# Changing a nanobody against a SLOG family protein

The target is a SLOG family protein from Actinomycetes. Its binding site combines helical surfaces with loops that offer nonpolar side chains and exposed backbone.

Target sequence: MTDRRILITGSRAWQNGGLIGELLGQQIAYLDAGGTLTVVHGACPRGADAHAAQWVEETAAFYSRPDLTAWRIVAEPHPALWRPAGVFDKAAGFRRNAEMVNLGADLVLAFIRDRSKGATHTAHLAVDAGLVLRVYRETSA

Starting nanobody sequence: QVQLVESGGGVVQPGRSLRLSCAASGFTSSFYIDGWYRQAPGKQRELVASIASTEDIANYADSVKGRFTISRDNSKNTMYLQMNSLKPEDTAVYYCARLVFFPPGSPEPKAYWGQGTQVTVSS

Predicted starting complex, target first:
């Protein structure tokens, strides 16, 4: 039984959720019947993380019905702890991103809008960790 | 409109073969995953074999590995399930399906189903 673990990192301003859905859907092709696709993301309520989370919810609802056995599609959200002592910690997102990379993935998909620093940093961490990385870009008009 | 039409079901003795066909029409998506599912009485519909529109990557349920082969002829927009060494436990209604993924903002991914074809394996 083959499972797949995909790490999504990307800009909070990322708009093309269709690309994210297509790329995640392609990962199902590597699953045996009954296999699990795990989508790892930073739980940001906007942008790439939000698009990935929505895709997982819609796709999992479709495959977790009691009348159908095919694949299991799950999210693994990693929200940053922005106020660990009640005070804003601007480094919390960096630590969360490093944690996600350290857990490993079969593929990292980075969605960088304009010159997003956070998504770019996580992509660099993935390369340093030896993970397979694909970078997708968009720019504001 | 989009349509999937199965054919090739029937009644056969154990150890024999059948080939199911699923003709697709009206689809415009570039990426999809085609599959054969089966449902025996009183059981859930289960994925038996799948094949991606790209790379012809095929995957199988453990119960049919080595006996069943999924394939696709893109020139005819048709997928096939070659079922060899059939057993009574393979008796089911077999459905073809095409899973089409949409951009976020779509309320759901779409699965399109055929109406099913009966396969009965009995002495």

All structures and effects on binding here are computed judgments of a modelled interface, not measurements. Numbering runs sequentially along each chain, and residues belong to the nanobody unless marked as the target's. Each design builds on, and is compared with, the best so far, called the working design.

## Design 1

What happens with A52F in CDR2 and E108Y in CDR3?

The design ranks far worse and is dropped. A52 only grazes target A29, as E108 does target E58. The aromatic replacements may be too bulky, but no reliable pose emerges to check this.

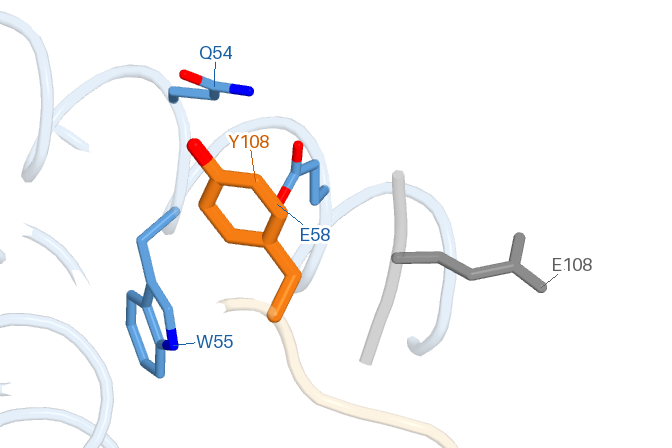
E108Y overlaid on the earlier pose near target Q54, W55 and E58, with the old side chain gray, the new one orange and target residues blue. In every panel, a dashed line is a polar contact in that particular model; the text counts only contacts that most of the models share.

## Design 2

How do N59L in CDR2 and P104R in CDR3 fare?

They are predicted to diminish binding sharply, so neither stays. N59 hydrogen-bonds to the backbone of target A29 and L31, while P104 rests against target G17 and G18. The new pose is uncertain, but leucine's side chain cannot make those bonds, which may contribute.

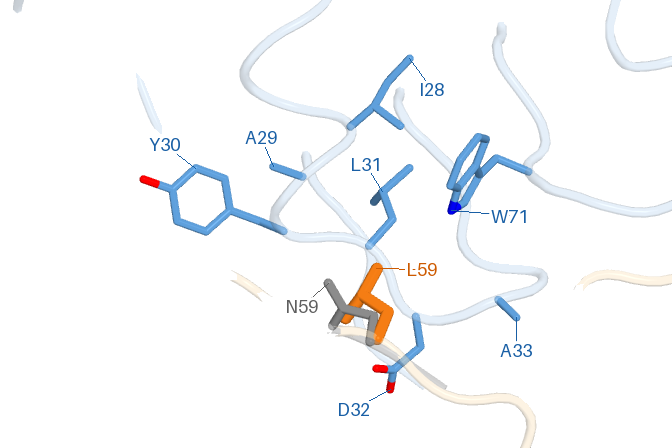
N59L overlaid on the earlier pose, beside target A29, L31 and D32.

## Design 3

What follows from L99F and P104L, both in CDR3?

The pair ranks worse and is set aside. L99 sits against target Y63 and W71, and P104 against target G17 and G18. Larger side chains might fit poorly, though the variant cannot be placed confidently.

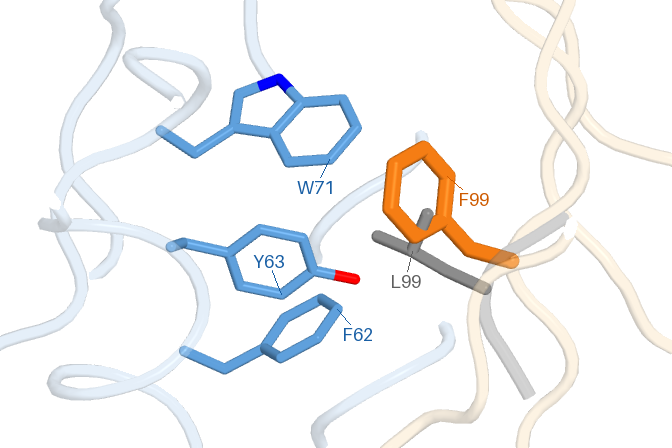
L99F beside target F62, Y63 and W71.

## Design 4

How does CDR3 take F102S and E108A?

The changes are predicted to be advantageous and enter the working design. Position 102 has no lasting target contact either way, position 108 still just brushes target E58, and P104 loses its packing on target G18. These contacts do not explain the gain.

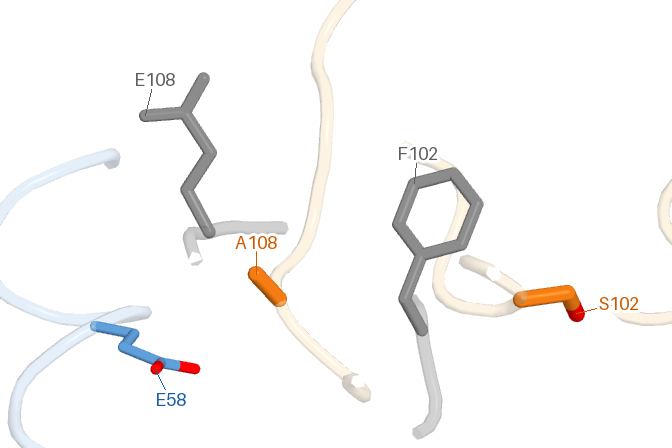
E108A and F102S, with target E58.

## Design 5

What do S30D and I33V do in CDR1?

This design ranks far worse, leaving the working design as it is. S30 has no steady partner, whereas I33 lies against target I28, A29 and W71. Valine may underfill that nonpolar patch, but the pose is unreliable and the added charge could also matter.

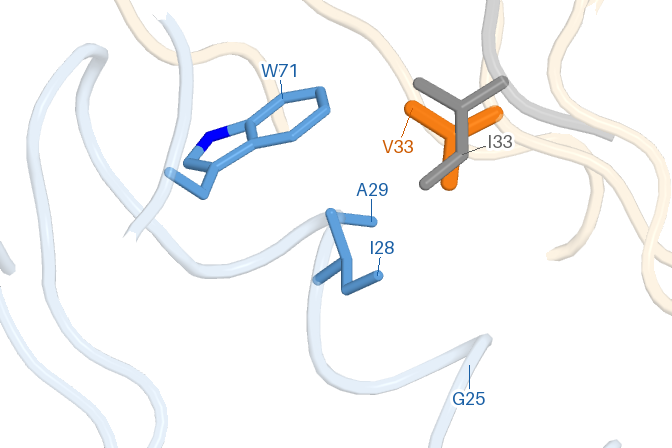
I33V near target I28, A29 and W71.

## Design 6

Where do P107R and K110T in CDR3 leave the ranking?

It stays about the same, and neither change is adopted. P107 skims target W55, while R107 packs against and hydrogen-bonds to target Q54. Position 110 remains without a steady contact. An added hydrogen bond need not mean a better design.

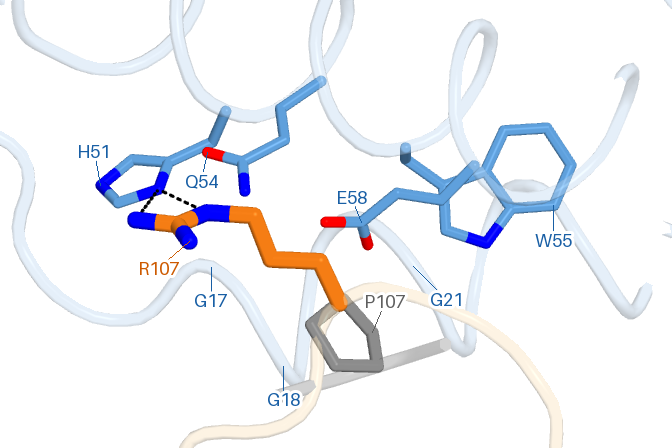
P107R near target Q54, W55 and E58.

## Design 7

What comes of F31L in CDR1 with N59Q in CDR2?

The combination is predicted to be very damaging and is discarded. F31 covers target G25 and Q26, and N59 bonds to the backbone of target A29. Losing the flat ring or lengthening the amide could spoil the fit, though there is no dependable pose to inspect.

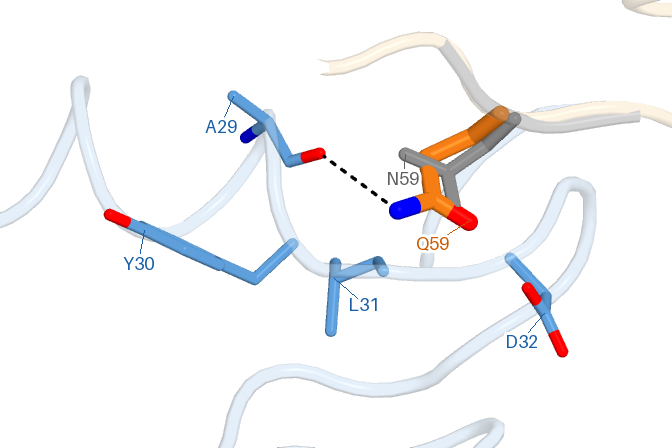
N59Q beside target A29, Y30, L31 and D32.

## Design 8

How do the CDR3 changes F101Y and A111I compare?

They rank worse and are not kept. F101 touches target G25, I28 and W55, whereas Y101 touches target G25 and Q26. Position 111 stays against target F62, but F31 loses target Q26 and I33 loses target W71. Reduced nonpolar packing may be the cost.

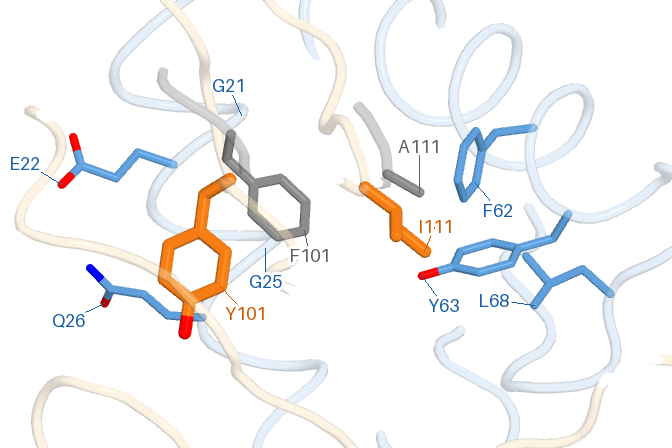
F101Y and A111I with target G25, Q26 and F62.

## Design 9

What is the effect of P104S and G105S in CDR3?

They are predicted to boost binding greatly and join the working design. Neither position holds a steady target contact before or after. Proline restricts a backbone and glycine loosens it, so the serines may let the loop settle differently.

Elsewhere, A108 gains packing on target F62, and framework Q44 bonds to the backbone of target R65. The gain comes despite D62 nearing the like-charged target D32, and despite I33, F101 and P109 losing target W71, I28 and T59, respectively.

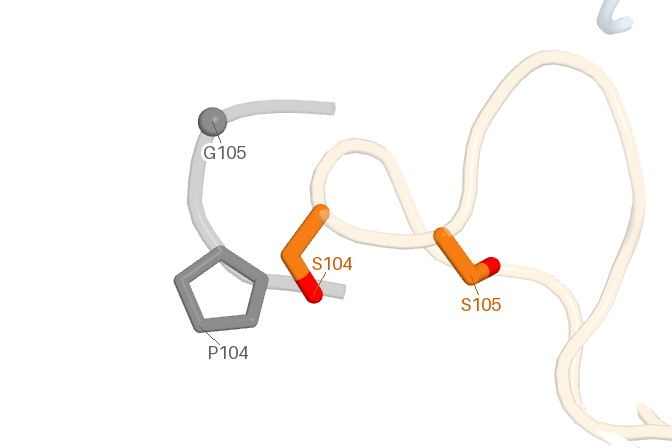
P104S and G105S, with the old binder overlaid on the new pose and no target residue close enough to draw.

## Design 10

What happens when CDR3 receives S106P and A111D?

The result ranks far worse and is dropped. Position 106 gains packing on target Q54. Where A111 grazes target F62, D111 packs against it and forms a salt bridge with target R65. However, Q44 loses its bond to that arginine's backbone, and P107 and A108 lose target E58 and F62. Placing a charge against an aromatic surface may cost more than the bridge returns.

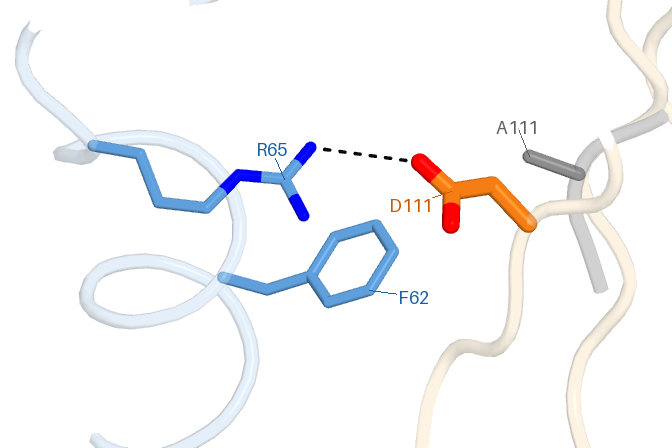
A111D with target F62 and R65.

## Design 11

How do L99T and P107R in CDR3 perform?

Predicted binding diminishes, so both are left out. L99 packs against target F62 and W71, while T99 instead touches and hydrogen-bonds to target Y63. Position 107 trades target E58 and T59 for target G17 and Q54, plus a hydrogen bond to target H51. The new polar contacts may not repay the lost packing.

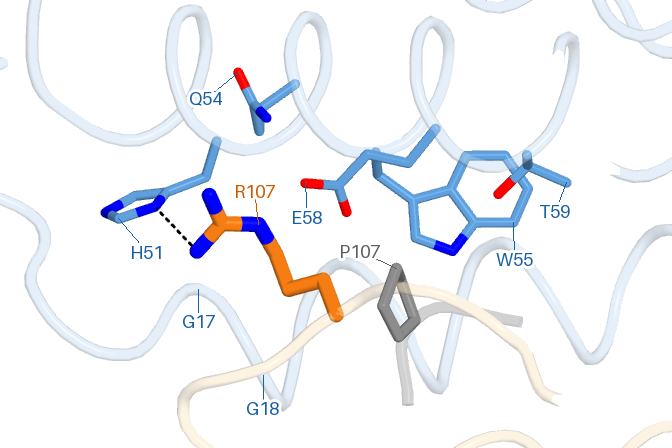
P107R among target G17, H51, Q54, E58 and T59.

## Design 12

What about N59S in CDR2 with S106P in CDR3?

This pair ranks far worse and goes no further. S59 bonds to the backbone of target A29 and L31 but lacks asparagine's packing on target L31 and D32. P106 again meets target Q54, while P107 and A108 lose target E58 and F62. Either change could be responsible.

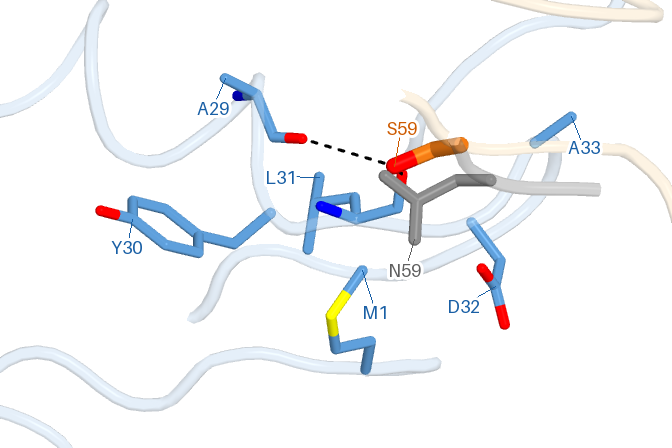
N59S near target A29, L31 and D32.

## Design 13

How does A58T in CDR2 combine with A111D in CDR3?

Together they are predicted to be highly damaging, and neither is retained. Position 58 has no stable contact in either form. D111 again packs on target F62 and pairs with target R65, while Q44 loses its bond to target R65 and L99 loses target F62. Suspicion of aspartate grows, although it is not tested alone.

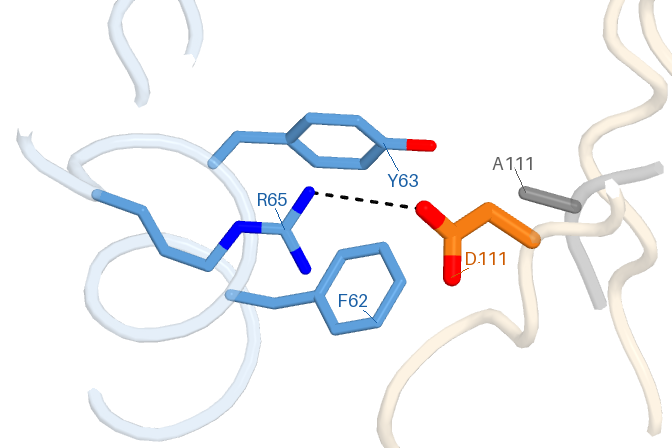
A111D beside target F62, Y63 and R65.

## Design 14

What results from I33T in CDR1 and I57N in CDR2?

The design ranks far worse and is set aside. I33 lies on target I28 and A29, and I57 on target Y30. Polar replacements probably suit these surfaces poorly, though the new arrangement is unresolved.

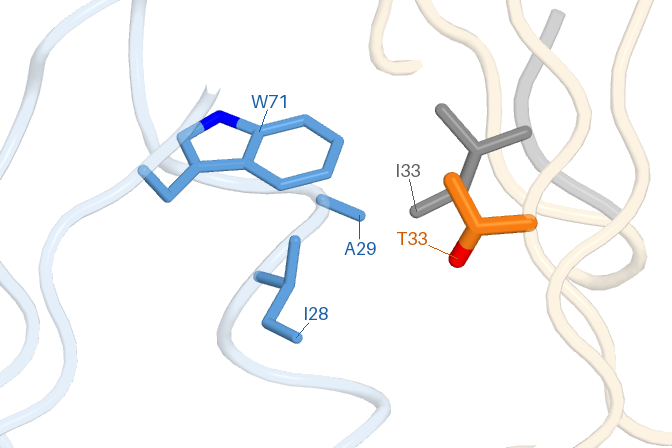
I33T with target I28, A29 and W71.

## Design 15

Where does pairing L99T with S106P in CDR3 lead?

It leads to a worse ranking, and the working design stands. T99 again swaps target F62 and W71 for target Y63, while position 106, previously unengaged, brushes target Q54. P107 and A108 also lose target E58 and F62, suggesting a less favorable seating of the loop.

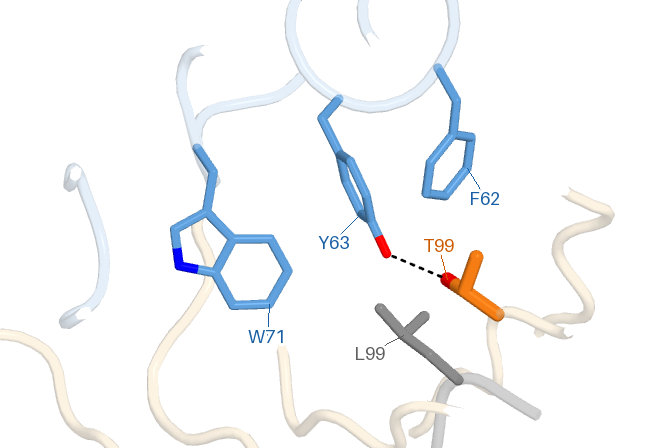
L99T near target F62, Y63 and W71.

## Design 16

How do I33L in CDR1 and N59G in CDR2 turn out?

They are predicted to diminish binding and are not adopted. L33 keeps target I28 and A29 and adds target W71. G59 gives up the hydrogen bond to target A29 and scarcely reaches target L31 and D32, which may outweigh the extra packing.

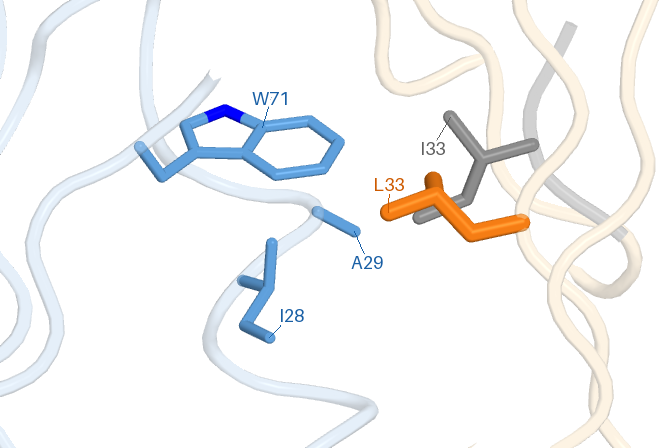
I33L beside target I28, A29 and W71.

## What this target wants

Design 9 is the best overall, ranking far better than the start and carrying F102S, P104S, G105S and E108A.

Final sequence: QVQLVESGGGVVQPGRSLRLSCAASGFTSSFYIDGWYRQAPGKQRELVASIASTEDIANYADSVKGRFTISRDNSKNTMYLQMNSLKPEDTAVYYCARLVFSPSSSPAPKAYWGQGTQVTVSS

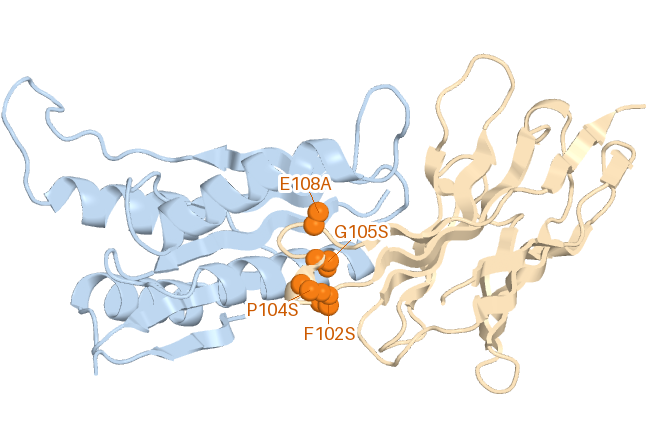
The final complex, with the target pale blue, the binder pale orange and side chains that differ from the start as orange spheres.

The predictions favor keeping nonpolar side chains on the target's helices: F31 on target Q26, I33 on target I28 and A29, I57 on target Y30, F101 on target G25, and L99 on target F62 and nearby W71. At position 59 they favor asparagine, which both packs and hydrogen-bonds. Framework Y37, Q44, R45 and L47 hold the target's R65–W71 loop through packing and hydrogen bonds, and K65 pairs with target D32, although no design changes them.

In CDR3, the predictions favor serines at 102, 104 and 105, which lack steady target contacts, and alanines at 108 and 111 near target F62. They disfavor designs with aspartate at 111, proline at 106 or polar replacements at the nonpolar anchors, even when new hydrogen bonds or salt bridges appear. Because all changes come in pairs, these single-position preferences remain inferences.